The target was a NIPSNAP family protein from Kushneria aurantia, or possibly one domain of it. Its site lay where helices met a sheet, and combined aromatic side chains with acidic and basic ones.

Target sequence: MMVTCCLRYVIDPLKVADFEHYAKLWIPLVEKFGGQHHGYFLPHEGANNIAVAMFSFPSLAEYEAYRAKASTDPECQAAMEHYEKTQCYFSYERSFMRPVFD

The starting design was an 87-residue helical minibinder ending in a loop: SEEFERRIRRGRRIVALLREFMRRNPVSGKERRELERLIRMYERAKRSRSLEAARRFFRAFYAVVGTNQSLDRFLEPRSDEVPHFAQ

Here is the predicted structure of the unmutated complex.
Amino acid sequence: MMVTCCLRYVIDPLKVADFEHYAKLWIPLVEKFGGQHHGYFLPHEGANNIAVAMFSFPSLAEYEAYRAKASTDPECQAAMEHYEKTQCYFSYERSFMRPVFD
Amino acid sequence: SEEFERRIRRGRRIVALLREFMRRNPVSGKERRELERLIRMYERAKRSRSLEAARRFFRAFYAVVGTNQSLDRFLEPRSDEVPHFAQ
Repeated sequence: MMVTCCLRYVIDPLKVADFEHYAKLWIPLVEKFGGQHHGYFLPHEGANNIAVAMFSFPSLAEYEAYRAKASTDPECQAAMEHYEKTQCYFSYERSFMRPVFD
Repeated sequence: SEEFERRIRRGRRIVALLREFMRRNPVSGKERRELERLIRMYERAKRSRSLEAARRFFRAFYAVVGTNQSLDRFLEPRSDEVPHFAQ
């Protein structure tokens, strides 16, 4: 069953540019390992500290295979180092959801 | 450096959670040895005060989280205190 990973981040509102860079790193990286990225969505109007990202895999098993590969991939490690250096978000919540398209 | 001190502070929290995870969950002998190796890497980084050793600990931590789904799930609700592989 296709699954969509929905990430809700609590970002640092003083570091939105750093978080945007983080997002630009991760979009192609998820796709490198077979995911379909639907984008990051950053604050515009309303709360200034909530961002959302969504991407899909054909199954949870394929998502888990991606995680294993990404965890040692040098580009993914560099993206995680960007997070570590900038501290652009404080926390996240991850949900695996059943998508409805059409 | 601020990065080193932040990594040591966050690493202390990670180590506490790794120990709690092993206490609360059945872990294989291999899994236990892997997690204990991470703890030793942290302690070495702290004693040596080496930023590079602290960075190596974090890379190793992310690699373990990427292949250990039970640990990943255990850590996710605690994301406000622990660096995470969120994607």

All structures and outcomes here were computed, and remain predictions that no measurement has verified.

The first mutant, A86G, was predicted to have impaired binding. In the binder's tail, A86 had rested against target Y92. Glycine gave up that contact and made backbone hydrogen bonds to target Y9 and Y22, while binder S79 and P83 each lost some packing. The new bonds apparently did not repay the lost packing and added flexibility.

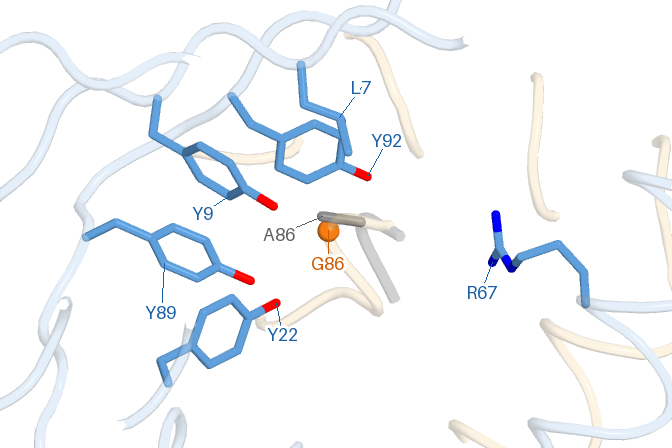
Binder edit A86G near target Y9, Y22 and Y92, with the old side chain gray, the new one orange and target residues blue. Here and below, any dashes link polar atoms that lie close in one sampled model; a bond that most other predictions lack is treated as absent in the text.

Y62Q+A63Q+D72F appeared, in the model, to compromise binding severely. On the binder's third helix, Y62 had lain against target M80 and E84, and A63 had only grazed the site. On the fourth, D72 had formed salt bridges with target R67 and R94, which phenylalanine cannot do. The mutant had no reliable placement, and no single edit could be blamed.

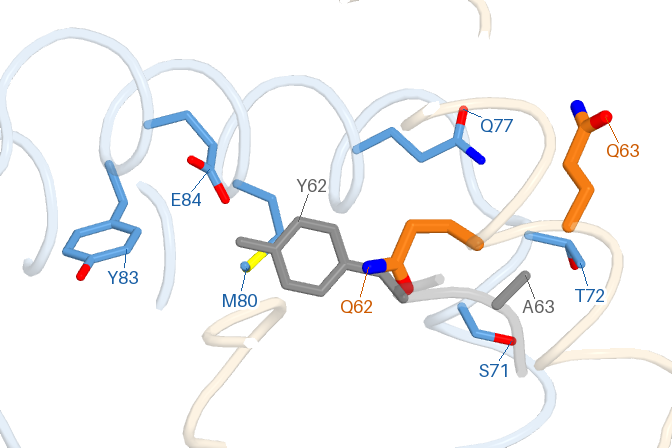
Binder edits Y62Q+A63Q near target S71, T72, M80 and E84.

All told, R7N+D72Q+D80W was expected to bind far more weakly than the starting design. R7, on the binder's first helix, had paired with target E81, while D80 in the tail had skimmed target F90 and S91. No convincing complex emerged. Neutralizing both R7 and D72 may have cost too much charge pairing, although the bulky tryptophan could also have contributed.

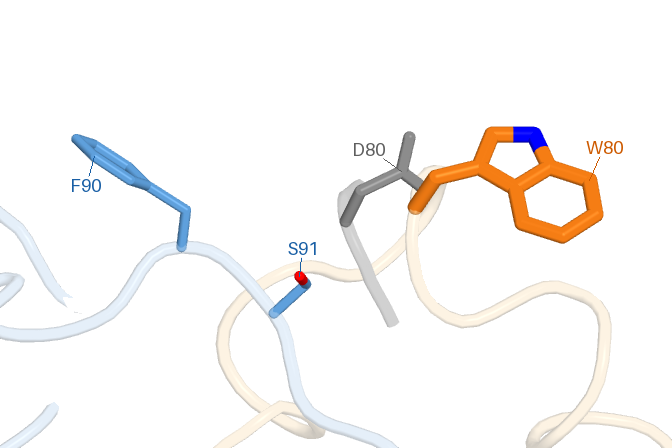
Binder edit D80W near target F90 and S91, laid onto the earlier design's pose.

As a result of K46R+Q69R+H84P, predicted affinity fell. Binder position 46 stayed clear of the target, and R69 gained a salt bridge to target E64. Proline, however, barely reached target Y92, which the histidine had both packed against and hydrogen-bonded. Binder F85 also left target W26, suggesting that a disturbed tail outweighed the new charge pair.

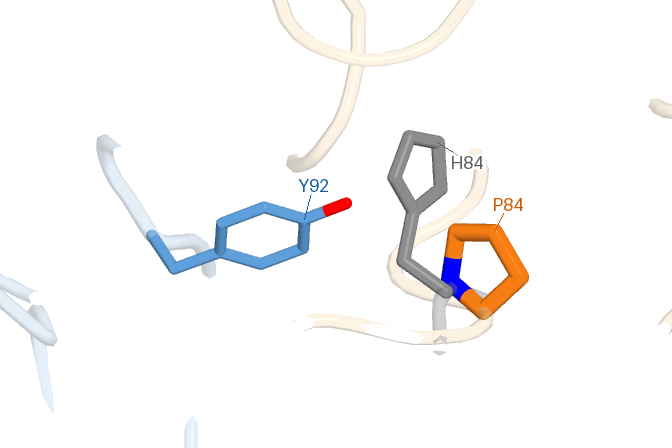
Binder edit H84P beside target Y92.

Relative to the starting design, R59Y+F85M+A86Y was predicted to bind much worse. Binder Y59 added a hydrogen bond to target E81, but the tail rearranged. Binder F85 had occupied a pocket lined by target W26, R67, A70, S71 and M80. Methionine lay against target Y92 instead, and the new Y86 took over part of the pocket. Binder Q87 lost its hydrogen bonds to target Y9 and Y22, a possible cost of the shift.

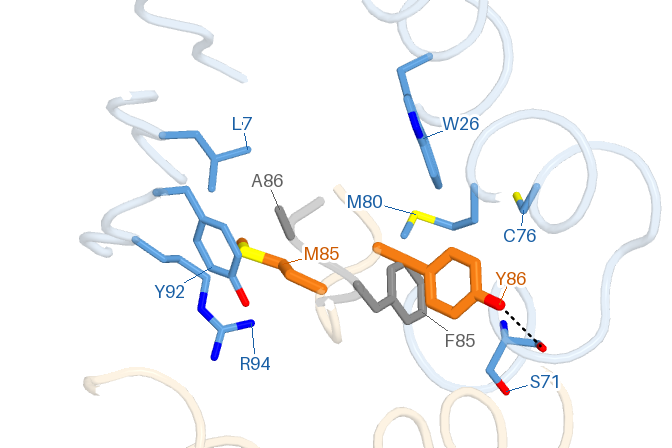
Binder edits F85M+A86Y among target W26, S71, C76, M80 and Y92.

Model output for F58I indicated improved binding, and this mutant became the current lead. Both side chains packed on target E84 from the third helix, so the difference seemed to lie nearby. Binder R10 traded a hydrogen bond to target Q87 for a salt bridge to target E84, and binder R55 paired with target E81. The smaller isoleucine may have let the arginines settle against this acidic patch.

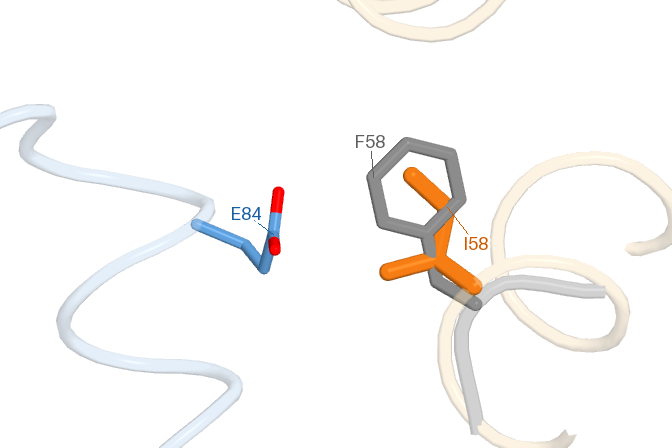
Binder edit F58I beside target E84.

Y62F appeared to compromise modelled binding, and was dropped. Without its hydroxyl, the binder's ring still touched target M80 but lost both its hydrogen bond and its packing with target E84. Binder R10 lost packing there too. In this setting, the ring seemed to gain nothing in exchange.

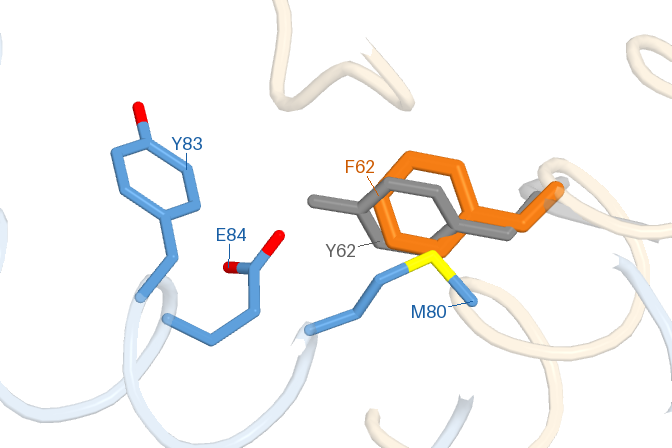
Binder edit Y62F near target M80, Y83 and E84.

Taken together, T67Q+E76D+Q87G was predicted to bind more strongly, and all three edits entered the current lead. Binder Q67 hydrogen-bonded to the backbone of target A68, where threonine had only packed. Binder D76 formed a salt bridge with target R94 in place of a bond to its backbone. The terminal glycine surrendered hydrogen bonds to target Y9, Y22 and Y40, keeping a backbone bond to target Y66. The glutamine's network was thus dispensable here, though the gain could not be assigned to one edit.

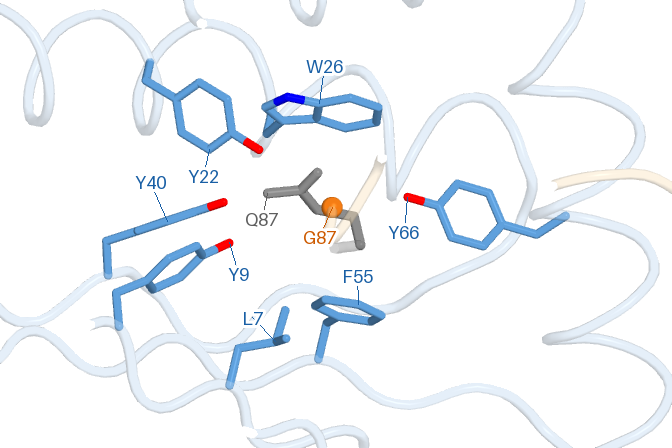
Binder edit Q87G among target Y9, Y22, W26, Y40 and Y66.

With F85L, predicted affinity was essentially neither gained nor lost, and the current lead kept its phenylalanine. Leucine left the pocket around target W26 for target L7, Y9 and Y92, while binder A86 moved onto W26. The tail seemed to have an alternative, comparable way of covering this hydrophobic surface.

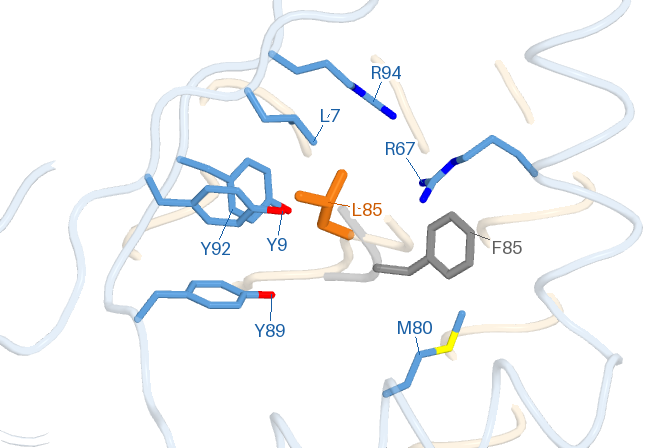
Binder edit F85L near target L7, Y9, R67, M80 and Y92.

Relative to the current lead, L51M+Y62F+H84A was predicted to bind better, and it took over that role. Binder M51 made no lasting contact, and A84 kept only the backbone hydrogen bond to target Y92. This time binder F62 sank among target W26, A70, S71, C76, Q77 and M80, as binder F85 withdrew from M80. Burial in this largely nonpolar pocket suited a ring without a hydroxyl. Since Y62F alone had fared worse earlier, its value apparently depended on the other edits present.

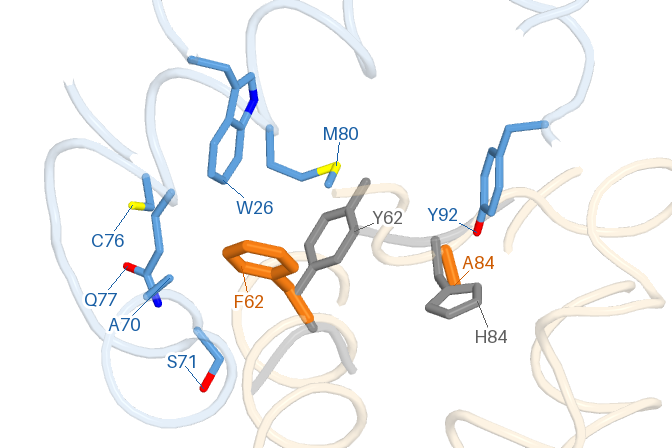
Binder edits Y62F+H84A with target W26, A70, S71, C76, M80 and Y92.

For F62V, the model indicated greatly impaired binding. Of the pocket that phenylalanine had filled, valine reached only target S71. It was hydrophobic but presumably too short, and this single edit marked the buried ring as an anchor.

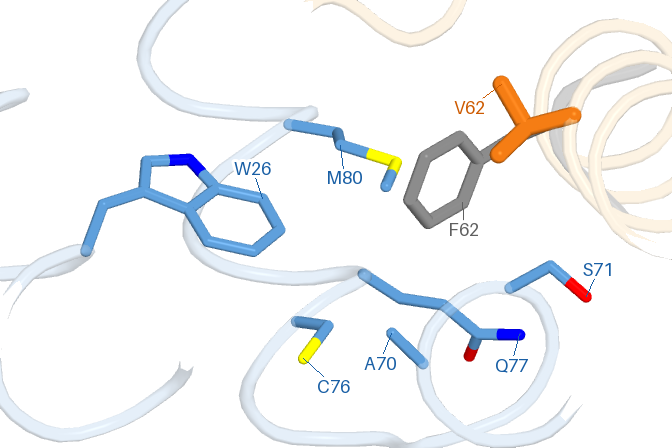
Binder edit F62V with target W26, A70, S71, C76, Q77 and M80.

R6M appeared to weaken predicted binding sharply. Binder R6 had hydrogen-bonded to the backbone of target E84 and K85, at the end of a helix, where exposed carbonyls suit a positive donor. Methionine kept the packing on target Q87 but could not supply those bonds. Binder F62 also lost touch with target W26, hinting that the arginine steadied the wider interface.

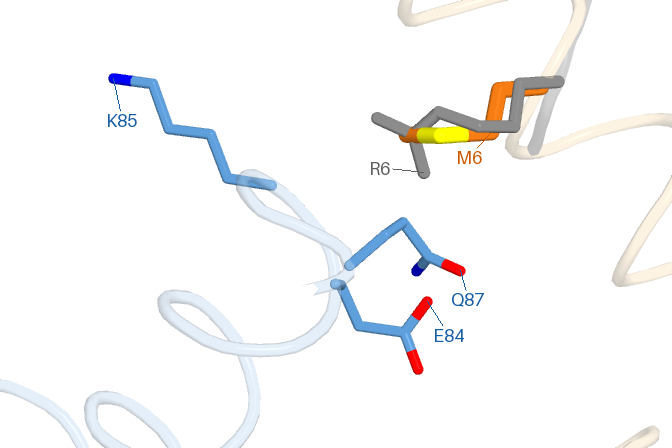
Binder edit R6M near target E84, K85 and Q87.

On balance, G29P+Q67S+G87Q was expected to bind more weakly. Binder position 29 remained away from the interface, and the restored Q87 recovered its bonds to target Y9, Y22 and Y40. Serine, however, lost the hydrogen bonds that binder Q67 had made to target A68 and S71, and both binder F62 and F85 slipped off target W26. Those losses may have outweighed the recovered network.

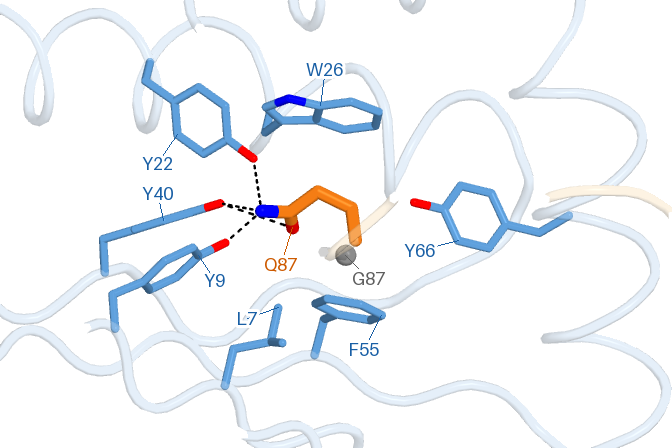
Binder edit G87Q among target Y9, Y22, W26, Y40 and Y66.

As a result of E3N+R55Q+A84D, much predicted affinity was lost. Replacing binder E3 removed a like charge near target E81, but replacing R55 removed a salt bridge to that same residue. Aspartate also brought a charge to where the tail's backbone met target Y92. The model found no dependable pose, leaving the cause uncertain.

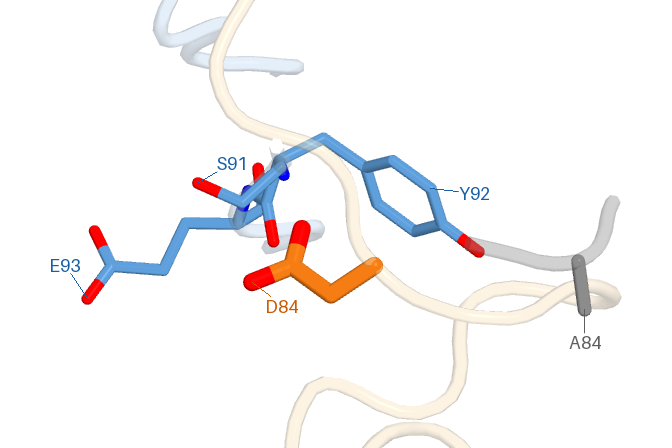
Binder edit A84D near target S91, Y92 and E93, laid onto the earlier design's pose.

Compared with the current lead, E3M+R55D+D72T was expected to bind far worse. Binder D55 put an acid where arginine had paired with target E81, and T72 lacked the charge to pair with target R67 and R94. Either was a plausible culprit, but the mutant could not be placed with confidence.

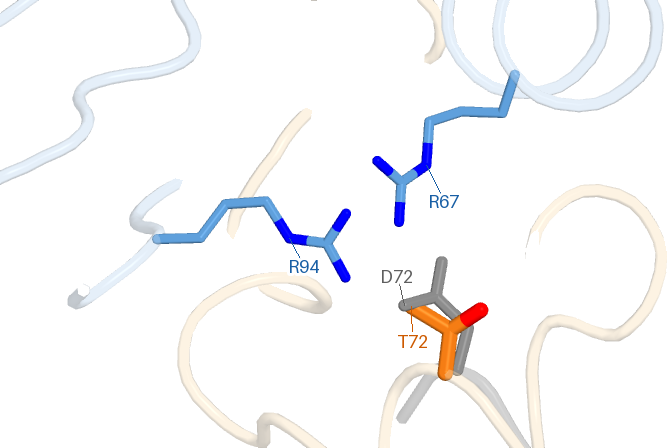
Binder edit D72T near target R67 and R94, laid onto the earlier design's pose.

Model output for E3Y+R6M+F85Y showed severely impaired binding. The binder's F85 had packed on target W26, R67 and A70, but no trustworthy pose showed how tyrosine fitted there. R6M had been very costly alone, so little could be concluded about either tyrosine.

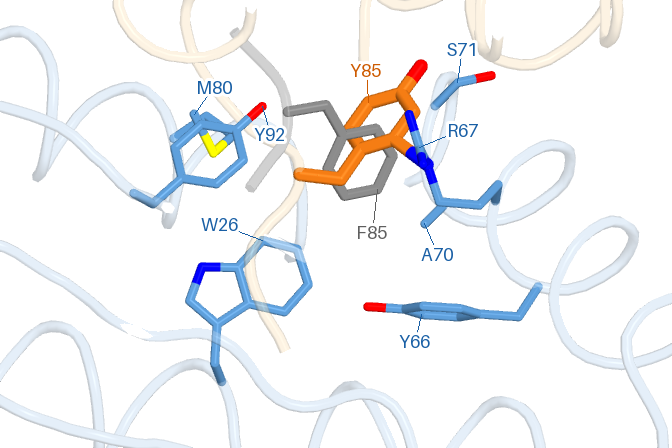
Binder edit F85Y near target W26, Y66, R67, A70 and S71.

The best design overall carried L51M+F58I+Y62F+T67Q+E76D+H84A+Q87G. It had a confidently modelled interface and was predicted to bind far better than the starting design.

Final sequence: SEEFERRIRRGRRIVALLREFMRRNPVSGKERRELERLIRMYERAKRSRSMEAARRFIRAFFAVVGQNQSLDRFLDPRSDEVPAFAG

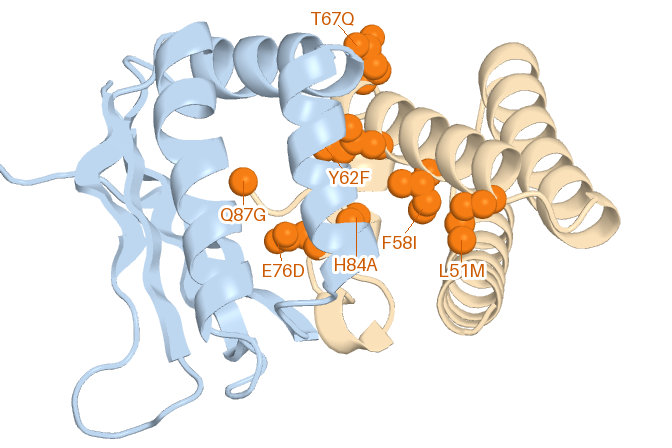
The final complex, with the target pale blue, the binder pale orange and side chains that differ from the start as orange spheres.

For this target, the predictions favored a buried hydrophobic anchor flanked by complementary charges. Single edits supported phenylalanine at binder position 62 once it could enter the pocket at target W26 and M80, arginine at 6 against the target's helix end, and isoleucine over phenylalanine at 58. In the tail, they favored alanine over glycine at 86 and accepted phenylalanine or leucine at 85.

Less directly, they favored binder arginines at 7, 10 and 55 facing target E81 and E84, aspartate at 72 facing target R67 and R94, another at 76 facing R94, and glutamine at 67 reaching target A68 and S71. Small residues sufficed at binder positions 84 and 87. The predictions argued against shrinking the anchor, removing the donor at 6 or breaking the charge pairs, and cast doubt on proline or added bulk in the tail.